The starting design is a 65-residue minibinder of three helices, set against phosphopantetheine adenylyltransferase from Ligilactobacillus apodemi. All structures and binding effects described here are computed, and none has been measured.

Target sequence: MKAIFPGSFDPITNGHLDVIKRSAQLFEHVYVVILTNTAKKPLFSAEKRQMLVEDAIKDLSNVTVLLKEADLTVNVANQLGAQVIIRALRNAQDFEFEKNIAEMNKNLAPQIETMLLVTDPKYSFVSSSLVKEVARFKGDVSQLVSPLVLAELKKANKA

Starting design: QNEFDFLDDEQEDYLQELYYIYKAVGGTDKGEEAMKLAMPGLAKFFGISEEEFEKLFAEFIASLQ

A model of the two together, with the target as the first chain:
Amino acid sequence: MKAIFPGSFDPITNGHLDVIKRSAQLFEHVYVVILTNTAKKPLFSAEKRQMLVEDAIKDLSNVTVLLKEADLTVNVANQLGAQVIIRALRNAQDFEFEKNIAEMNKNLAPQIETMLLVTDPKYSFVSSSLVKEVARFKGDVSQLVSPLVLAELKKANKA
Amino acid sequence: QNEFDFLDDEQEDYLQELYYIYKAVGGTDKGEEAMKLAMPGLAKFFGISEEEFEKLFAEFIASLQ
Repeated sequence: MKAIFPGSFDPITNGHLDVIKRSAQLFEHVYVVILTNTAKKPLFSAEKRQMLVEDAIKDLSNVTVLLKEADLTVNVANQLGAQVIIRALRNAQDFEFEKNIAEMNKNLAPQIETMLLVTDPKYSFVSSSLVKEVARFKGDVSQLVSPLVLAELKKANKA
Repeated sequence: QNEFDFLDDEQEDYLQELYYIYKAVGGTDKGEEAMKLAMPGLAKFFGISEEEFEKLFAEFIASLQ
């Protein structure tokens, strides 16, 4: 059984990596899908985000990183022959949104399941936005991201 | 600048995902009913009223068209 884990990954955090690692233990293959052409302006280019994710998952043999233009999530899963959409829950507020999205996706593609993974409590407050904001003000995010992501955040804030 | 700069990455990602669902189900009775049933949970995630969320999402949809 194959799964997708979609997101912007701008950048990938240790919270994302925890979910990817745990999913890789459960599925034959996991596709980490970086969505492009979204409404927001990313900090990192699509190619940079792909490189950062690939570095973070380099020791996982059953994980592939892909760039995909934003689309209906169940269409992306179908294109990849995946039966499961992986989503992370950091808190109860995430559940409120993710539950409703999962129900709507089930109606759109009954053969595709959504698996909701509860994040490790140490990452419950971690997001790409938090990481970028703390780093922008020269805060220490070294425990929240990979060493390569840390270096790239420092480069982005040098200007 | 993006008029949605006050949203964090996860909030914008969720609006983007909801937008594609909206496009897929828009104009069907069943799809519109599903959207209405989802509204309380969607608004709760953003910490705003259902009326405020409906406005936010309508503005987000307009920004992509």

The binder's first helix makes most of the contacts. Its acidic early turns face target S8, K40, R87 and K132, while its later, more hydrophobic turns rest on target L72, I101, M104 and L108. The second helix lies along the target helix bearing F97 and N100, and the third reaches target A39. Substitutions always refer to the binder, and each mutant is built on, and compared with, the best design so far, called the incumbent.

With D13L, A38E and G41K, the binder is predicted to bind less tightly than the starting design. In the first helix, D13 has a hydrogen bond to target S8 and a salt bridge to target K40, and leucine trades both for contact with target R87. In the second, E38 adds a hydrogen bond to target N100, which K41 only grazes. Stripping the carboxylate from a polar site is a plausible cost, though the three changes cannot be separated.

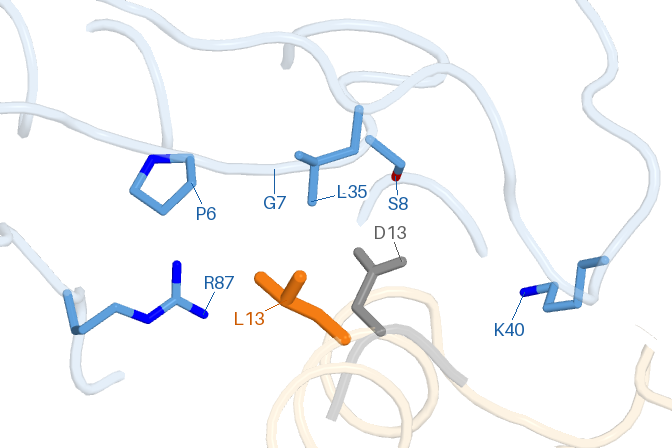
D13L near target S8, K40 and R87, with the old side chain in gray, the new one in orange and target residues in blue. Dashes in these pictures mark polar contacts in a single prediction; only those that persist from model to model count as bonds in the text.

The next mutant carries E12L, Y14R and K44L, and its predicted binding is stronger than the incumbent's. Y14 hydrogen-bonds to target E98; arginine forms salt bridges with both target D94 and E98 and still lies against F97. That pairing may outweigh the nearness of the target's positive R87 and R90. L12 keeps the contact with target K40, and L44 stays against target E96 without the former salt bridge. All three substitutions are carried forward.

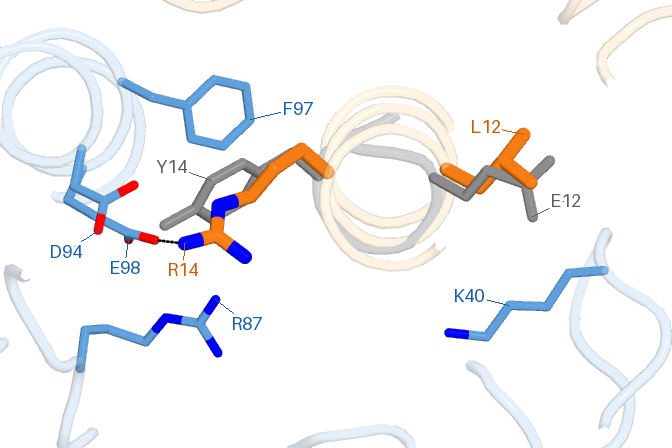
Y14R and E12L with target K40, R87, D94, F97 and E98.

The computed outcome of L12E with G41A is a less stable complex. Restored at position 12, glutamate touches target A39 and hydrogen-bonds to the backbone of target K40, and A41 meets target E96. Binder D13, however, loses its salt bridge to target K40, which may offset these additions.

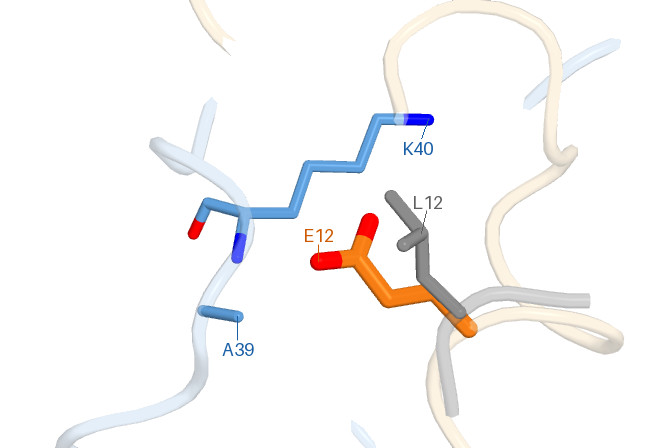
L12E beside target A39 and K40.

I would call L12E with D13E neutral for predicted binding. E12 now bonds to the backbone of target A39, while the longer E13 lies against target G7 and S8, bonding to both side chain and backbone of the serine in place of the K40 salt bridge. Since L12E is shared with the previous mutant, either G41A is costly there or D13E compensates here. The incumbent stays.

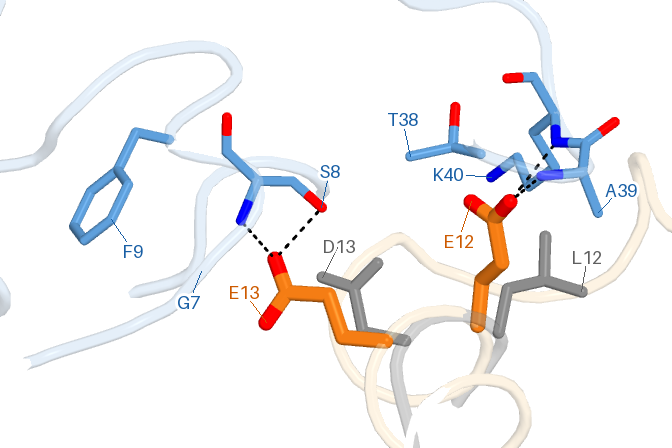
D13E and L12E with target G7, S8, A39 and K40.

Together, E3P, Q16R and F45I seem to diminish predicted affinity. Position 3, in the opening loop, has no steady contact before or after. R16 stays against target T38 but lacks the glutamine's hydrogen bond to the backbone of target A39. In the second helix, I45 keeps target Q93 and F97 and exchanges D94 for E96; a branched side chain may cover this surface less well than a flat ring.

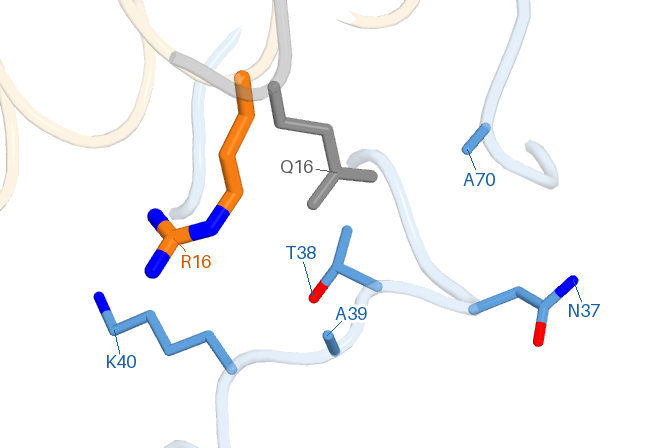
Q16R near target T38, A39 and K40.

With A34V and F60M, the binder is expected to bind far less tightly. The contacts do not explain so large a loss, since V34 moves into fuller contact with target M104 and M60 still meets target A39. Valine's poor helix propensity, or the removal of a ring from the third helix, could unsettle the binder itself.

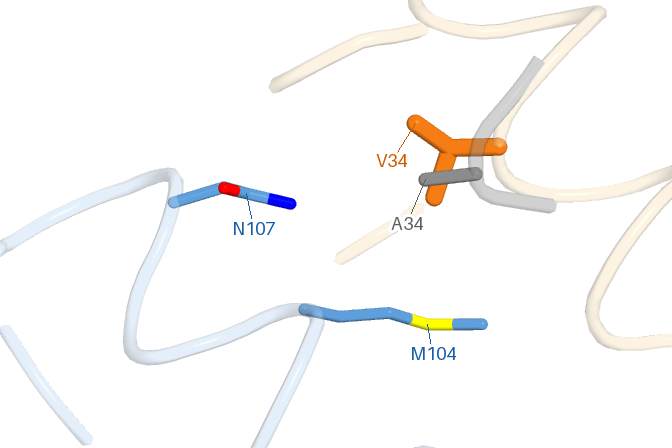
A34V next to target M104 and N107.

For the mutant combining D13E, V25M and A34M, modelled binding is stronger than the incumbent's. E13 retains the bond to target S8 and the salt bridge to target K40. M25, late in the first helix, reaches target M104 as well as L108, and M34 spreads across target E103, M104 and N107, a surface that alanine scarcely reaches. Long, flexible side chains probably suit this exposed face of the target helix. The three substitutions enter the incumbent together.

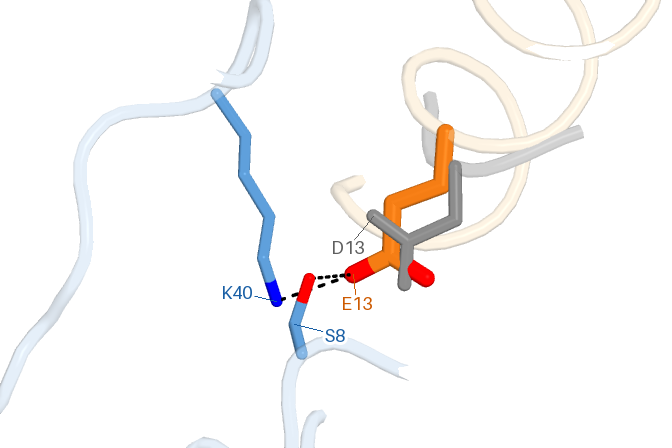
D13E with target S8 and K40.

The predicted effect of R14F, Q16T and Y20W is to destabilize the complex. F14 keeps contact with target F97 but cannot form the salt bridge to target E98. T16 withdraws from target T38 and A39, and only brushes A70. W20 covers target A70, D71 and L72 as tyrosine does, without its hydrogen bond to the A70 backbone. Each substitution removes a polar interaction, so any could contribute.

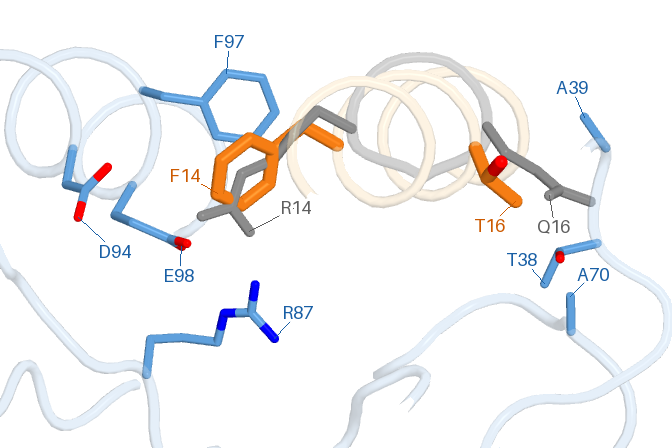
R14F and Q16T with target T38, A39, D94, F97 and E98.

Y20F with M34L counts as neutral in the prediction, and neither is kept. F20 loses the same backbone hydrogen bond but preserves the ring's contact with target A70, D71 and L72. L34 holds target M104 and N107 while releasing E103. The tyrosine hydroxyl thus looks dispensable, and leucine an adequate substitute for methionine.

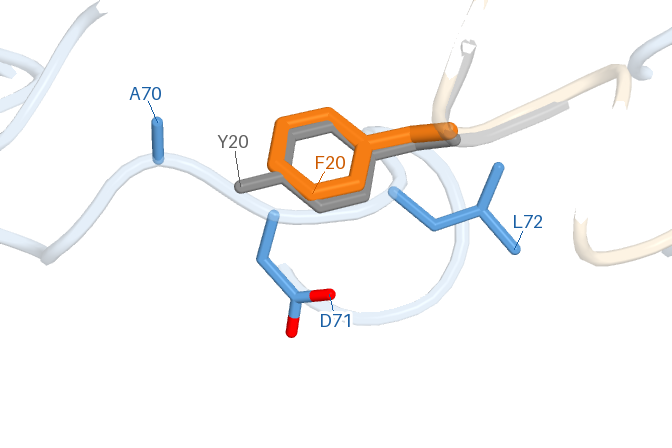
Y20F against target A70, D71 and L72.

E13D and E17Q together seem to leave computed affinity intact. D13 still pairs with target S8 and K40. In the middle of the first helix, E17 has a salt bridge to target R87 but lies near the like charge of target E98; glutamine gives up both and rests on target I101. Attraction and repulsion may roughly cancel at this position. The incumbent is unchanged.

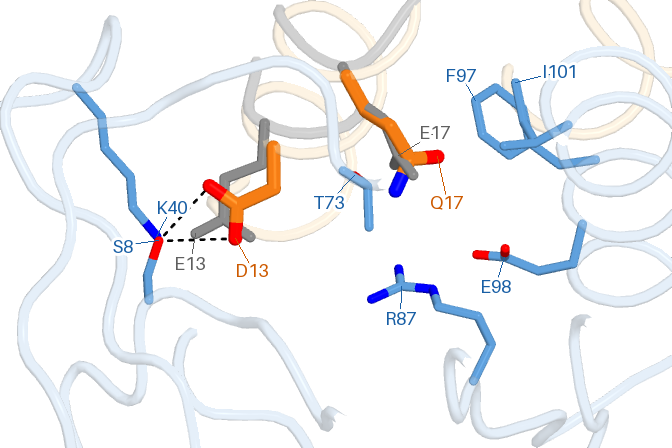
E17Q and E13D with target S8, K40, R87, E98 and I101.

With M35F, A38V and L44M, all in the second helix, the binder appears in the model to bind less tightly. F35 meets target M104 as methionine does, and V38 adds M104 to its contact with target N100. M44 loses steady contact with target E96, and binder M34 leaves target N107. The added bulk may shift the helix slightly out of place.

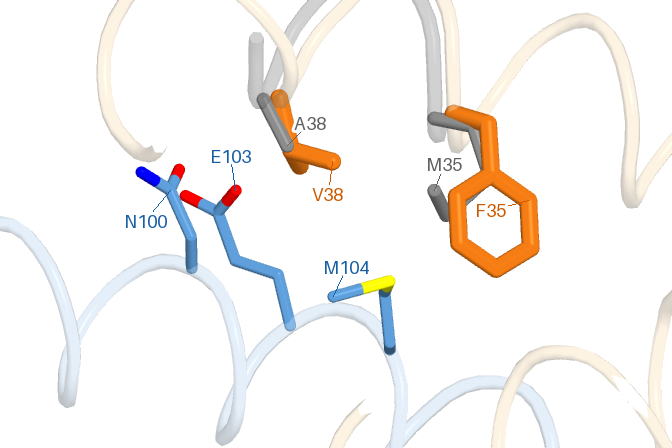
A38V and M35F beside target N100, E103 and M104.

The mutant bearing Y20V and M34S has weaker predicted binding than the incumbent. V20 still touches target D71 and L72 but no longer reaches A70. S34 replaces broad contact across target E103, M104 and N107 with a hydrogen bond to N107. Both side chains are smaller, and the new bond apparently does not repay the lost coverage.

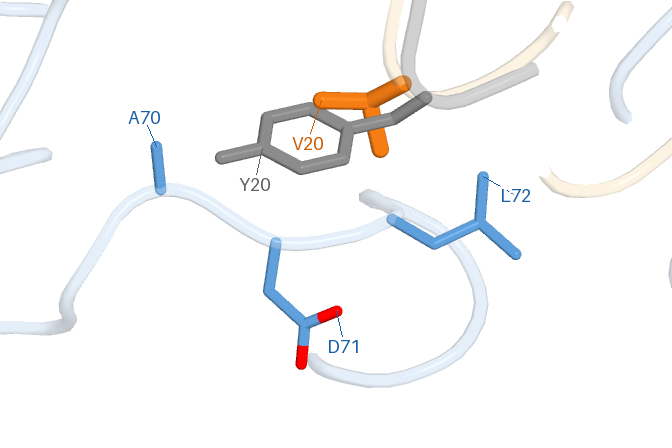
Y20V near target A70, D71 and L72.

The modelled outcome of Y20L, L42Y and F46Q is a much less stable complex. L20 retains only target D71 from the loop that tyrosine covers. Y42 still meets target F97, whereas Q46 loses the phenylalanine's marginal contact with it. Beyond the missing ring at 20, polar groups at 42 and 46 may disturb the binder's own hydrophobic packing.

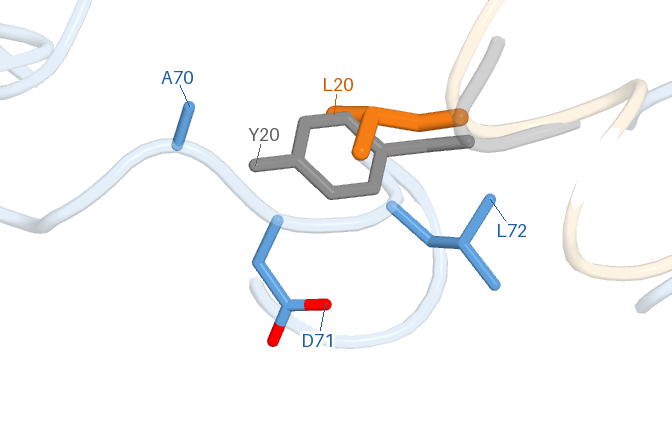
Y20L near target A70, D71 and L72.

I would call E13K with M34V a heavy loss for predicted binding. K13 hardly reaches target S8, and it puts a positive charge where glutamate pairs with target K40. V34 keeps target M104 but gives up E103 and N107. Charge reversal is a likely cause, although valine at 34 also appears in an earlier large decline.

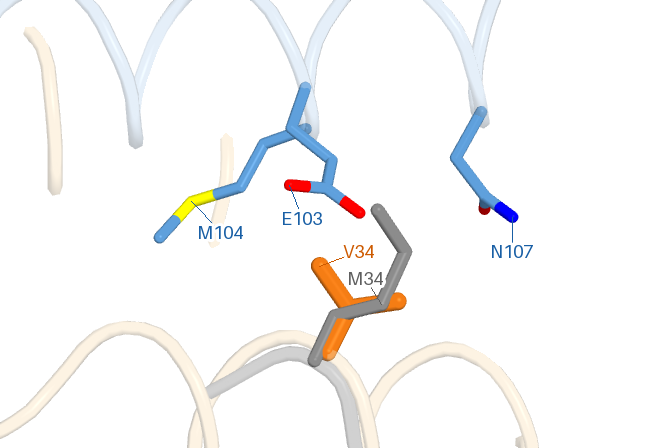
M34V with target E103, M104 and N107.

E10Q, L12Y and A38Y seem to diminish expected affinity sharply. Q10 reduces a salt bridge with target R90 to a hydrogen bond, and Y12 touches target A39 as well as K40. Y38 extends from target N100 to E103 and M104, with hydrogen bonds to N100 and E103. These richer contacts do not account for the result, but a tyrosine may be hard to accommodate where alanine already meets the target.

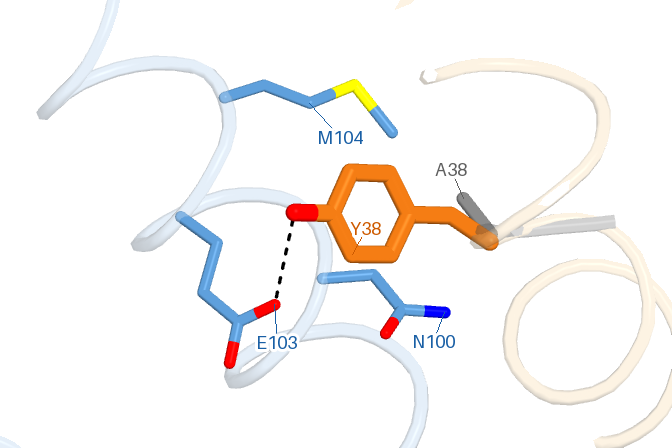
A38Y against target N100, E103 and M104.

With Q16L and E17N, the binder is predicted to bind more tightly. L16 leaves target T38 and A39, giving up a backbone hydrogen bond, and settles against target A70. N17 sheds both the salt bridge to target R87 and the repulsion from target E98, and hydrogen-bonds to target T73. Binder D5 and L7 also gain backbone bonds to target K40. Since glutamine at 17 belongs to a neutral mutant, removing the charge probably is not the whole explanation; asparagine's shorter reach or the leucine may matter. Both substitutions are retained.

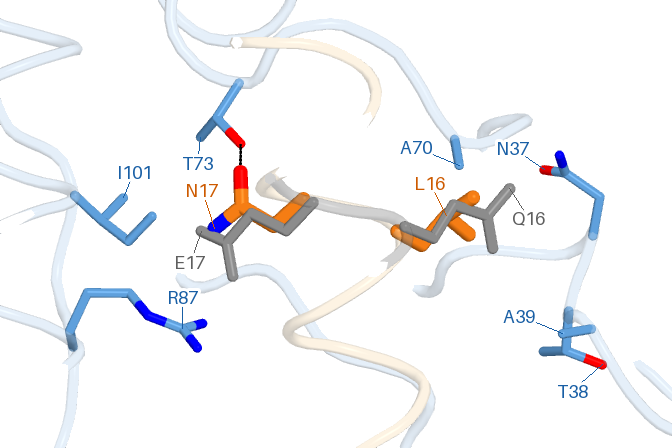
Q16L and E17N with target T38, A39, A70, T73 and R87.

For E13Q, A38V and F60Y, computed binding is far weaker than the incumbent's. E13 at this stage lies against target G7 and S8, bonded to the serine's side chain and backbone, whereas Q13 only skims that region. V38 again adds target M104, and Y60 remains on target A39. The lost carboxylate fits earlier results at 13, but positions 38 and 60 have also changed in unfavorable mutants.

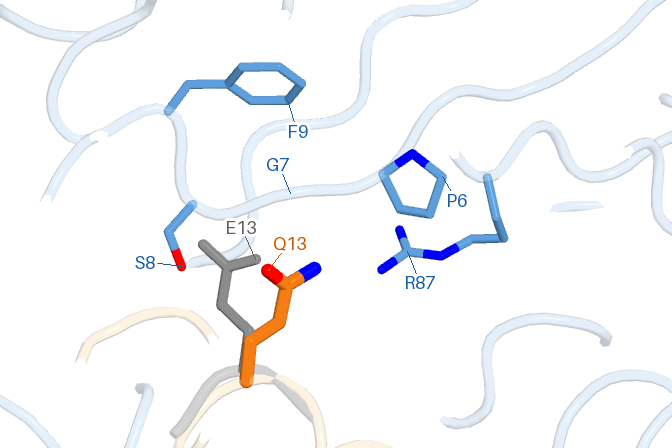
E13Q near target G7, S8 and R87.

The predicted outcome of D8S with F45I is a greatly destabilized complex. In the binder's opening loop, position 8 leaves target S129 and only brushes target K40, while binder D9 and E10 lose hydrogen bonds around target S128 and S129. I45 keeps target F97 and gains E96 but loses Q93 and D94. Either the loosened acidic segment or the missing ring could be responsible.

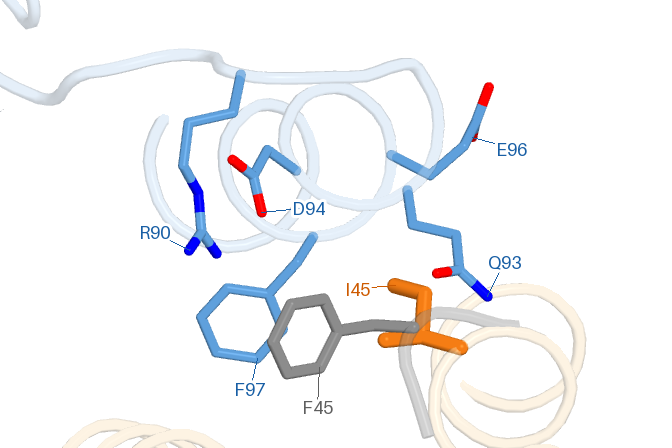
F45I with target Q93, D94, E96 and F97.

The best design overall is the one completed by Q16L and E17N, and it also carries E12L, D13E, Y14R, V25M, A34M and K44L. Its interface is modelled with confidence, and its predicted binding is far stronger than that of the starting design.

Final design: QNEFDFLDDEQLERLLNLYYIYKAMGGTDKGEEMMKLAMPGLALFFGISEEEFEKLFAEFIASLQ

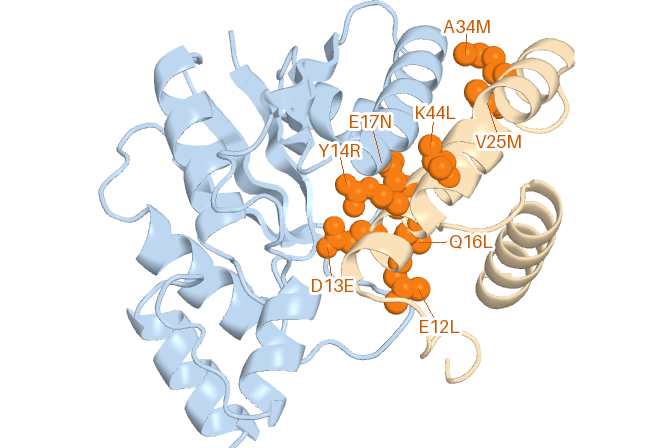
The final complex, with the target in pale blue, the binder in pale orange and the side chains that differ from the start as orange spheres.

Because no substitution is tested alone, the preferences of this target remain inferences. At the polar end of the interface, the predictions favor an acidic binder segment at 8 to 10 beside target S127 to K132, a carboxylate at 13 for target S8, and arginine at 14 for target D94 and E98. Leucine at 16 and asparagine at 17 are favored as a pair, facing target A70 and T73.

Elsewhere they favor hydrophobic coverage: tyrosine or phenylalanine at binder position 20 over target A70 to L72, I21 and M25 against target M104 and L108, methionine or leucine at 34 across target M104 and N107, and L42 and F45 around target F97. They argue against neutral or positive residues at 13, small or aliphatic ones at 20, valine or serine at 34, and isoleucine at 45. Every mutant that enlarges A38 or G41, or replaces F60, is also predicted to bind less well, even where it adds contacts, so these positions are best left as they are.